The target is a galectin, one of a family of sugar-binding proteins, from the fish group Clupeocephala.

Target sequence: MYRQATECEKELKEKEIELPKLRAEELTIPYKTVINGGLHPGKNIVISGVVNPSANRLTFNLRYRSGIAFHYNPRFDENVVVRNTNQMERWGPEERFGGLPFQRGQPFQVTISCNPHHYNVFVNGQQAHTYKHRYTQLNDIDILEITGDLQLTLVQA

The starting design is an 84-residue minibinder: SSEAKIAEVEKQLDELAGRYNKLEAGMSEELLDKIIDMQSEMQKYLQKMKDNIDDGKKVKKYFKKAMKLAAEIKKALEEFAASQ

The predicted pose of the binder on its target:
């Protein structure tokens, strides 16, 4: 009886040790994760990472089944952030104004705040861009996708 | 020229976005929605100017509409700033 309890303790310890490794390896680019229950007004998505030293572009997508509700696309090669929506494989008109609040080789934190009629995007704690909802079925928007020339350090979807 | 008009609208959008970003936190939801709608409509006319760059009459028409929206946004931002 004593030997059997000791073996159970070893099995629990081995499981506990493995869990942290799996979480660290899951923050690789390209990155996808579920937004549980989709978006709603009041939802915040927080992303921290480091822009690659020679970065050309980063991409943050809020996706639904047949498209991208919010495409947020910093472009160092063009010195803009492009925002757009893709519905059934068709892009709408691009929004390009408001500047580029990211720096090559620098850490960043992005917060995407979902409000009733628009997104607010904060970069390093400062309001950077606003984007009116074009795809309005917010609870269908249930995938966060991150691609491009960066490394991730934290994602809270 | 059509290129010059496009550049002026782009400059106005960037300038207004910078002022808006500094003031947004204190605005009511209705004022936020109004300014966002006007910025979105400016961007629509900018795209129409680009899409019609070879038609100087259309570019001039859309330029005037975009600049009218820019003036309305400036007025709204100035009134909000003065009320703070």
């Amino acid at each position: 009886m004593y030997r059997q309890a000791t073996e159970c303790e070893k099995e629990l310890k081995e499981k506990e040790i493995e869990l942290p490794k799996l979480r660290a390896e899951e923050l690789t680019i390209p990155y996808k994760t579920v937004i549980n229950g989709g978006l709603h007004p009041g939802k915040n998505i927080v992303i921290s990472g480091v822009v690659n030293p020679s970065a050309n572009r980063l991409t943050f997508n809020l996706r639904y089944r047949s498209g991208i509700a919010f495409h947020y696309n910093p472009r160092f090669d063009e010195n803009v952030v492009v925002r757009n929506t893709n519905q059934m494989e068709r892009w709408g008109p691009e929004e390009r104004f408001g500047g580029l609040p990211f720096q090559r080789g620098q850490p960043f934190q992005v917060t995407i705040s979902c409000n009733p009629h628009h997104y607010n995007v904060f970069v390093n704690g400062q309001q950077a861009h606003t984007y009116k909802h074009r795809y309005t079925q917010l609870n269908d928007i249930d995938i966060l996708e991150i691609t491009g020339d960066l490394q991730l350090t934290l994602v809270q979807a | 020229s059509s290129e010059a008009k496009i550049a002026e609208v782009e400059k106005q959008l960037d300038e207004l976005a910078g002022r808006y970003n500094k003031l947004e936190a204190g605005m009511s939801e209705e004022l936020l929605d109004k300014i966002i709608d006007m910025q979105s409509e400016m961007q629509k006319y900018l795209q129409k100017m680009k899409d019609n760059i070879d038609d100087g009459k259309k570019v001039k028409k859309y330029f005037k509409k975009a600049m009218k929206l820019a003036a309305e946004i400036k007025k709204a931002l100035e009134e909000f700033a003065a009320s703070q």

The site on the galectin combines loop residues (P93 to E95, F97 to G99, P116 and H117) with strand residues (H118, N120, Q127, A128, T130 and K132). The binder meets it with its first and second helices. All structures and binding effects here are predicted by computation, and none has been measured. Each candidate is made from the best design so far, the incumbent, and compared with it.

Binder residue D14, on the first helix, hydrogen-bonds to the backbone of the target's G98. Does D14H weaken or strengthen the predicted association? It weakens it greatly. The candidate has no reliable bound position, which suggests that histidine cannot replace the small aspartate against this loop.

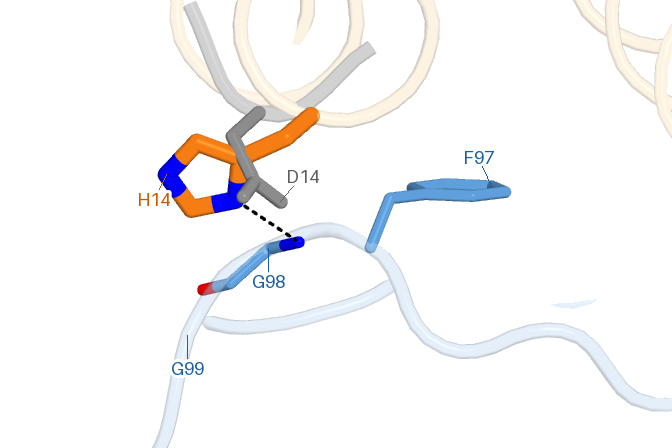
D14H beside target F97, G98 and G99, with the old side chain in gray, the new one in orange and target residues in blue. Each close-up shows one of several predicted models, with close polar atoms joined by dashes; the text goes by what most predictions agree on, which may be fewer bonds.

The binder's Y20 rests on target T130, while K44, on the second helix, makes no lasting contact. Which way does predicted binding move with Y20F/K44E? Upward, and this candidate becomes the incumbent. F20 still rests on T130, and E44 has no steady partner either. The tyrosine hydroxyl seems dispensable, but the contacts do not explain the gain, and neither edit can be credited alone.

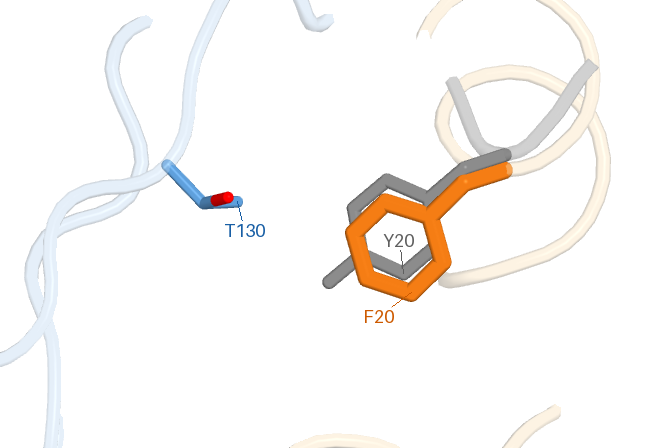
Y20F beside target T130.

D14I/Q43M replaces the aspartate at target G98 and a second-helix glutamine that bonds to the backbone of target E94 and lies against E94, E95 and F97. Is it an improvement or a regression? A large predicted regression, with no convincing complex. Neither hydrophobic replacement can make a side-chain hydrogen bond, though their separate costs are unknown.

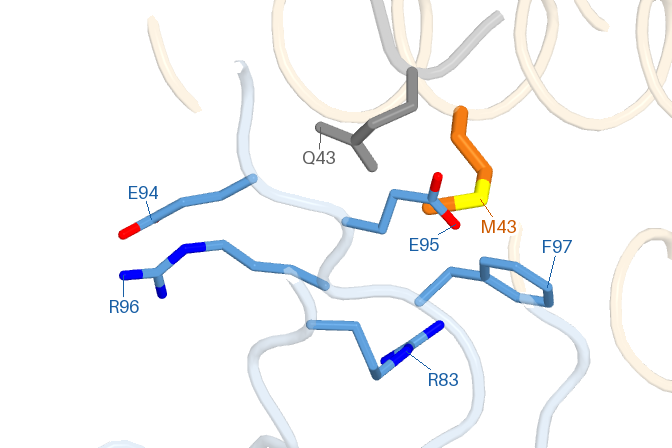
Q43M among target E94, E95, R96 and F97.

On the second helix, the binder's D33 touches target H117, and I36 sits against target H118, T130 and K132. Would D33Q/I36H help or hurt? It is predicted to hurt badly, leaving the binder's placement uncertain. A polar ring may fit poorly in the space isoleucine fills, but the lost charge at 33 could also matter.

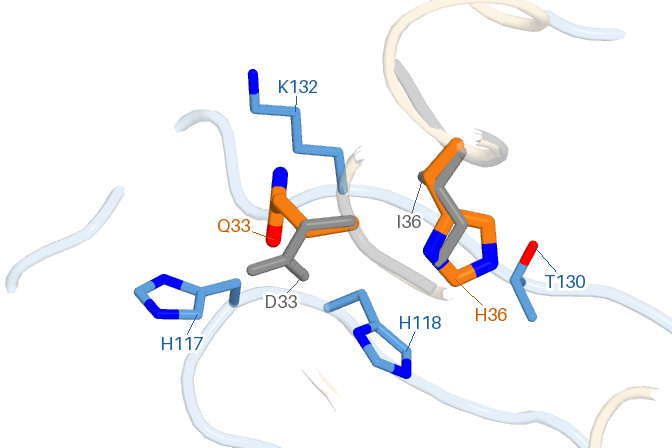
D33Q/I36H laid onto the earlier design's pose, with target H117, H118, T130 and K132.

D14H comes up again, now alongside F20 and E44, replacing the same partner of the target's G98 backbone. Which is expected to bind more tightly, candidate or incumbent? The incumbent, by far. Once more no dependable complex emerges, consistent with the aspartate's hydrogen bond helping to seat the first helix.

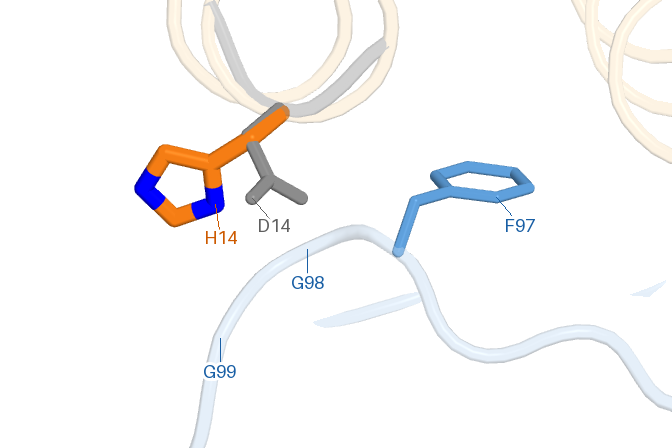
D14H laid onto the earlier design's pose, near target F97, G98 and G99.

The binder's D37 lies against target K132 and forms a salt bridge with it. Does D37A weaken or strengthen the modelled association? It weakens it sharply, and the binder cannot be placed with confidence. Alanine has neither the charge nor the reach to pair with lysine, which probably accounts for the loss.

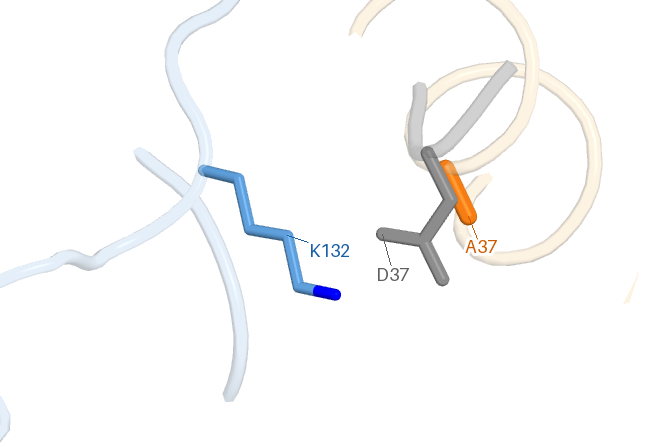
D37A beside target K132.

The binder's E24 hydrogen-bonds to target N120 in the starting design, but in the incumbent it leans on target Q127. Where does E24I send predicted binding? Strongly upward, and the edit is carried forward. I24 keeps the Q127 contact, while binder D33 gains a hydrogen bond to target H117 and binder Q43 gains one to the backbone of target R96. A hydrophobic side chain may suit this strand surface better than a carboxylate, which is costly to shield from water.

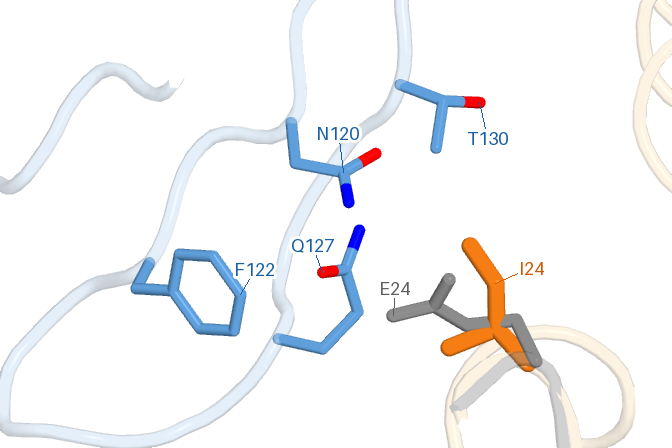
E24I among target N120, F122, Q127 and T130.

The binder's Q43 now touches target E95 and F97 as well as bonding to the R96 backbone. Is Q43Y a step forward or back? A long step back in predicted binding. Y43 bonds to the backbone of target E94 and contacts E94, E95 and F97, but binder I36 and D37 both lose their packing against target K132. The bulky ring may make its local contacts at the expense of the helix's overall fit.

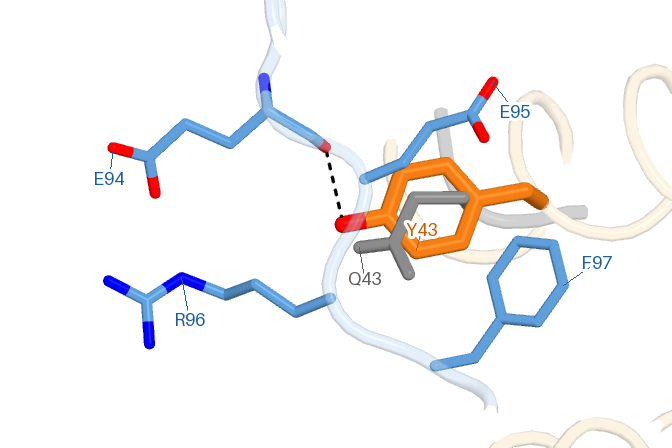
Q43Y against target E94, E95, R96 and F97.

Q39L/Q43E changes that same glutamine together with binder Q39, which rests on target F97. Would the pair help or hurt? It hurts predicted binding considerably. L39 keeps F97, and E43 lies along target E95, R96 and F97, bonding to the backbone of the latter two. Binder E29 also gains a hydrogen bond to target H118. However, D14 loses its bond to target G98 and D33 lets go of target H117, and these losses plausibly outweigh the gains.

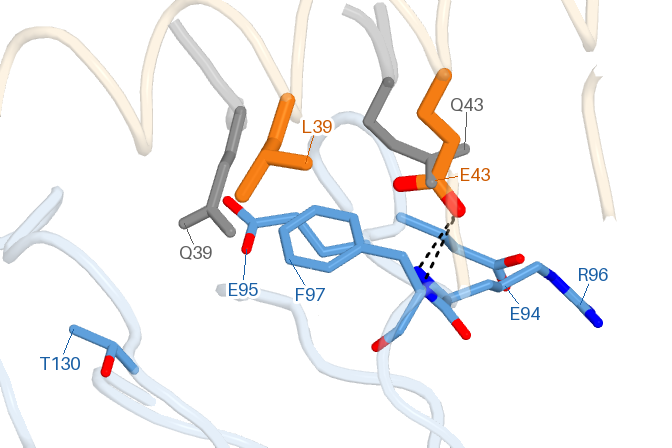
Q39L/Q43E with target E94, E95, R96, F97 and T130.

Q43V puts a short, branched side chain in place of the glutamine that meets target E95, F97 and the R96 backbone. Which should bind more tightly, candidate or incumbent? The prediction favors the candidate, which becomes the new incumbent. V43 nestles against target P93, E95 and F97. Elsewhere, binder D14 picks up target F97, D33 bonds to target H118, and S40 trades a hydrogen bond with target E95 for contact with K132. A compact nonpolar group seems to let the helices settle more snugly.

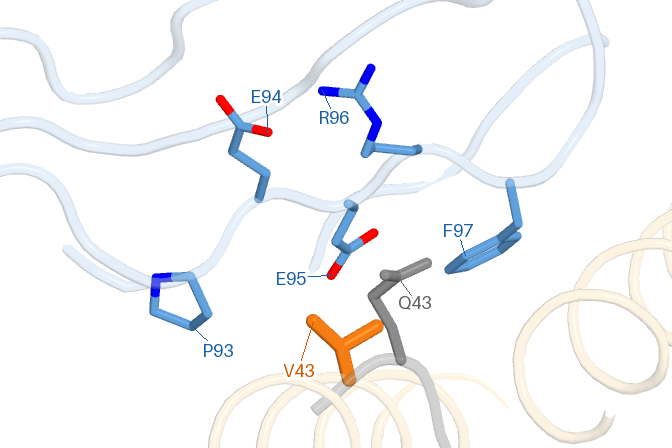
Q43V beside the target loop from P93 to F97.

The binder's E29 only grazes target P116. Does E29D weaken or strengthen the association? Neither: predicted binding is about the same, and the incumbent stays. The shorter D29 has no persistent contact, suggesting that the brush with P116 contributes little.

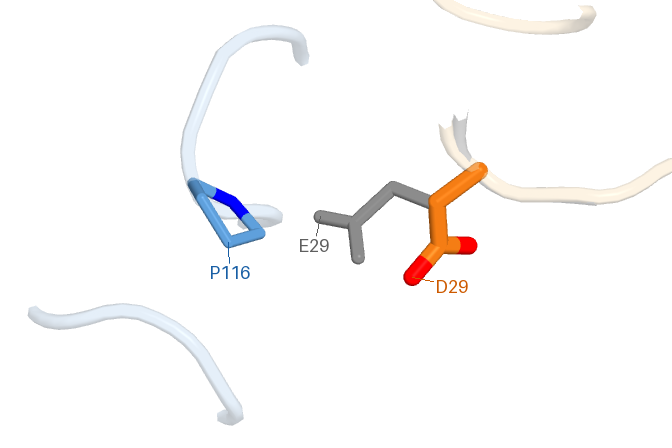
E29D near target P116.

I36E puts a charge where the binder's isoleucine meets target H118, T130 and K132. In which direction does computed binding go? Steeply downward. The binder adopts a different pose, with E36 only skimming target F97, G98, A128, H129 and T130. Even with a lysine nearby, the original spot appears to need hydrophobic packing more than an opposite charge.

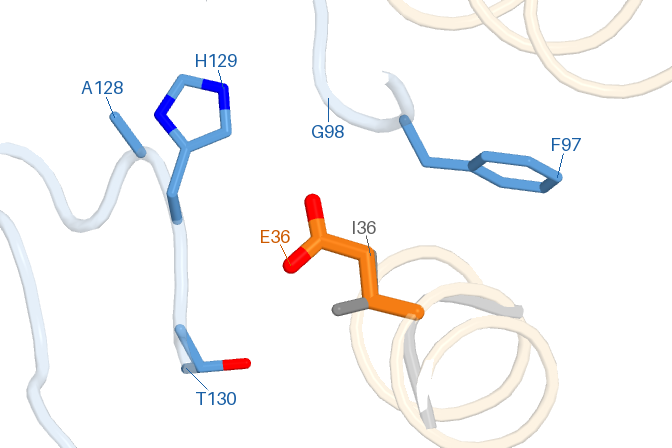
I36E with the old binder laid onto the new pose, near target F97, G98, A128, H129 and T130.

The binder's L32 lies against target H118. Is L32Y an improvement or a regression? A large regression, according to the prediction. Y32 still touches H118, so the contacts offer no clear explanation. The larger, more rigid side chain may simply fit less well.

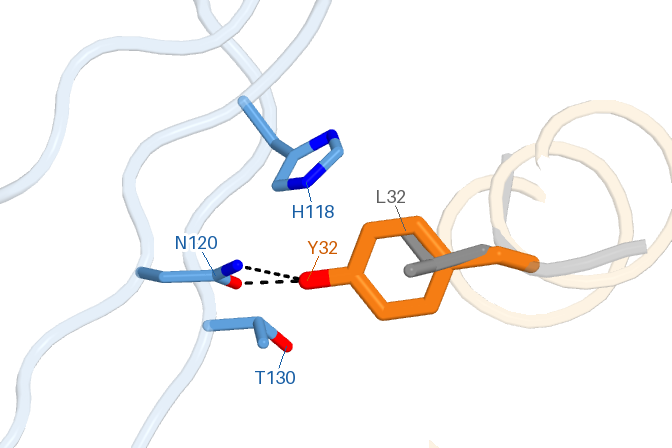
L32Y with target H118, N120 and T130.

Binder D14 now touches target F97 as well as bonding to G98, and I36 still sits on target H118, T130 and K132. Would D14K/I36Y help or hurt? It is expected to hurt a great deal. The binder docks differently, with K14 against the like-charged target R96, and Y36 on target F97 and G98 while bonding to the A128 backbone. Reversed charge, added bulk or both could be responsible.

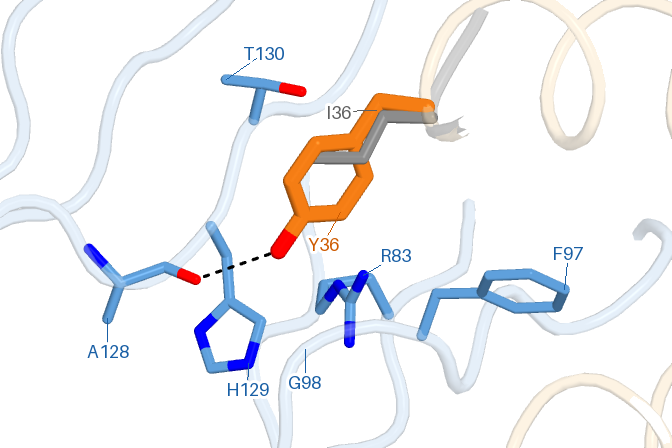
I36Y with the old binder laid onto the new pose, near target F97, G98, A128, H129 and T130.

D37A returns, removing the salt bridge to target K132 from a binder that now carries I24 and V43. Which has the tighter predicted binding, candidate or incumbent? The incumbent, by a wide margin. A37 makes no lasting contact and the binder shifts to another pose. The gains elsewhere apparently cannot replace this charge pair.

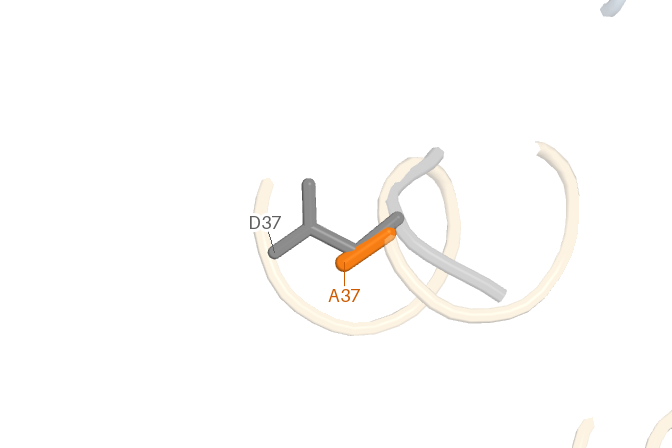
D37A with the old binder laid onto the new pose and no target residue close enough to draw.

The binder's I24 touches target Q127, and V43 touches target P93, E95 and F97. Does I24Q/V43D weaken or strengthen the predicted association? It weakens it markedly. Q24 keeps Q127, but D43 retains only F97. The binder also loses D33's bond to target H118, S40's contact with K132 and Q47's contact with P93. Aspartate may be unwelcome beside the target's acidic E95, although its effect cannot be separated from that of Q24.

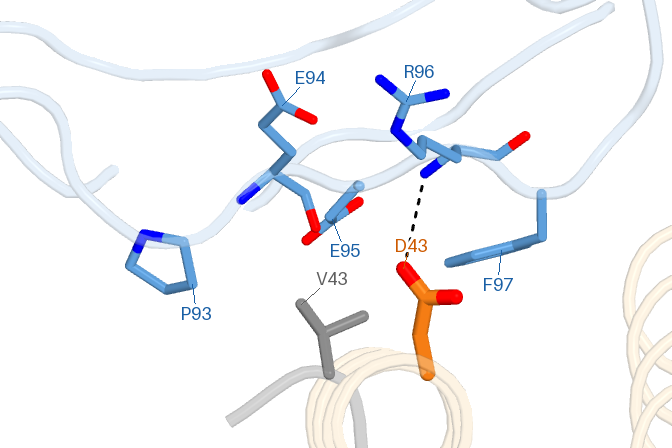
V43D beside the target loop from P93 to F97.

Q39Y puts an aromatic ring where the binder's glutamine rests on target F97. Which way does predicted binding move? Far downward, with no trustworthy bound arrangement. Aromatic rings can stack, but binder L13, D14, A17 and V43 already surround F97, so there may be no room for tyrosine.

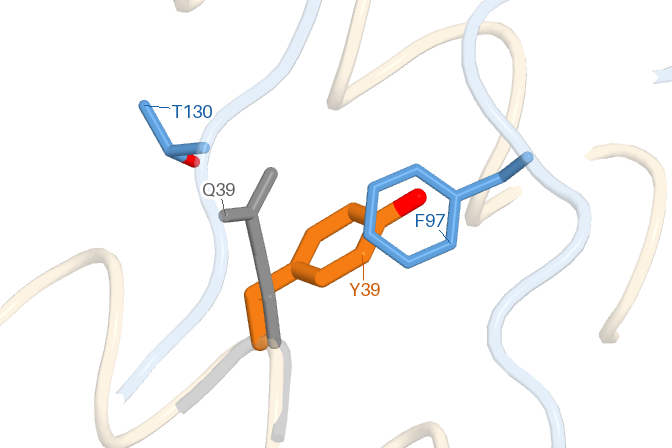
Q39Y laid onto the earlier design's pose, with target F97 and T130.

The best design overall is the Q43V candidate, which carries Y20F/E24I/Q43V/K44E relative to the start. It is predicted to bind far better than the starting design, and its interface is modelled with confidence.

Its sequence: SSEAKIAEVEKQLDELAGRFNKLIAGMSEELLDKIIDMQSEMVEYLQKMKDNIDDGKKVKKYFKKAMKLAAEIKKALEEFAASQ

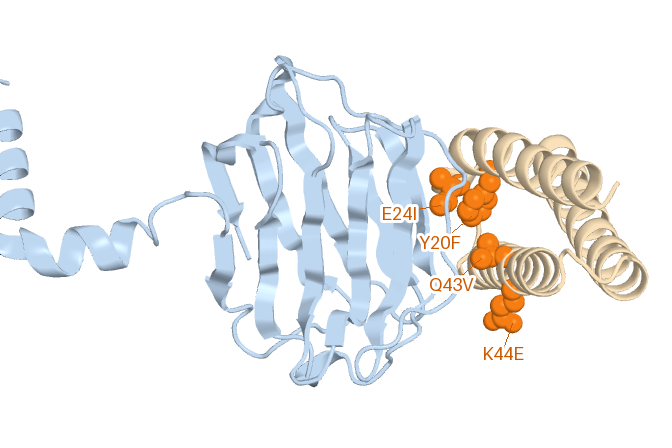
The whole final complex, with the target in pale blue, the binder in pale orange and side chains that differ from the start as orange spheres.

The predictions favor a binder that surrounds the target's F97, here using L13, D14, A17, Q39 and V43, while holding the neighboring strands. On that side, binder N21 bonds to the backbone of target A128, and D33 engages target H117 and H118. Two binder aspartates appear to set the pose: D14 at the backbone of target G98, and D37 in its salt bridge with target K132. Every candidate that replaces either fares far worse.

For packing, the predictions favor aliphatic side chains of modest size: isoleucine at binder position 24 against target Q127, leucine at 32 against H118, isoleucine at 36 against H118, T130 and K132, and valine at 43 against P93, E95 and F97. Binder F20 and E44 are supported only as a pair, and position 29 accepts either acidic residue. The things to avoid are tyrosine at 32, 39 or 43 and glutamate at 36. On the less direct evidence of combined edits, so are rings at 36 and acidic side chains at 43.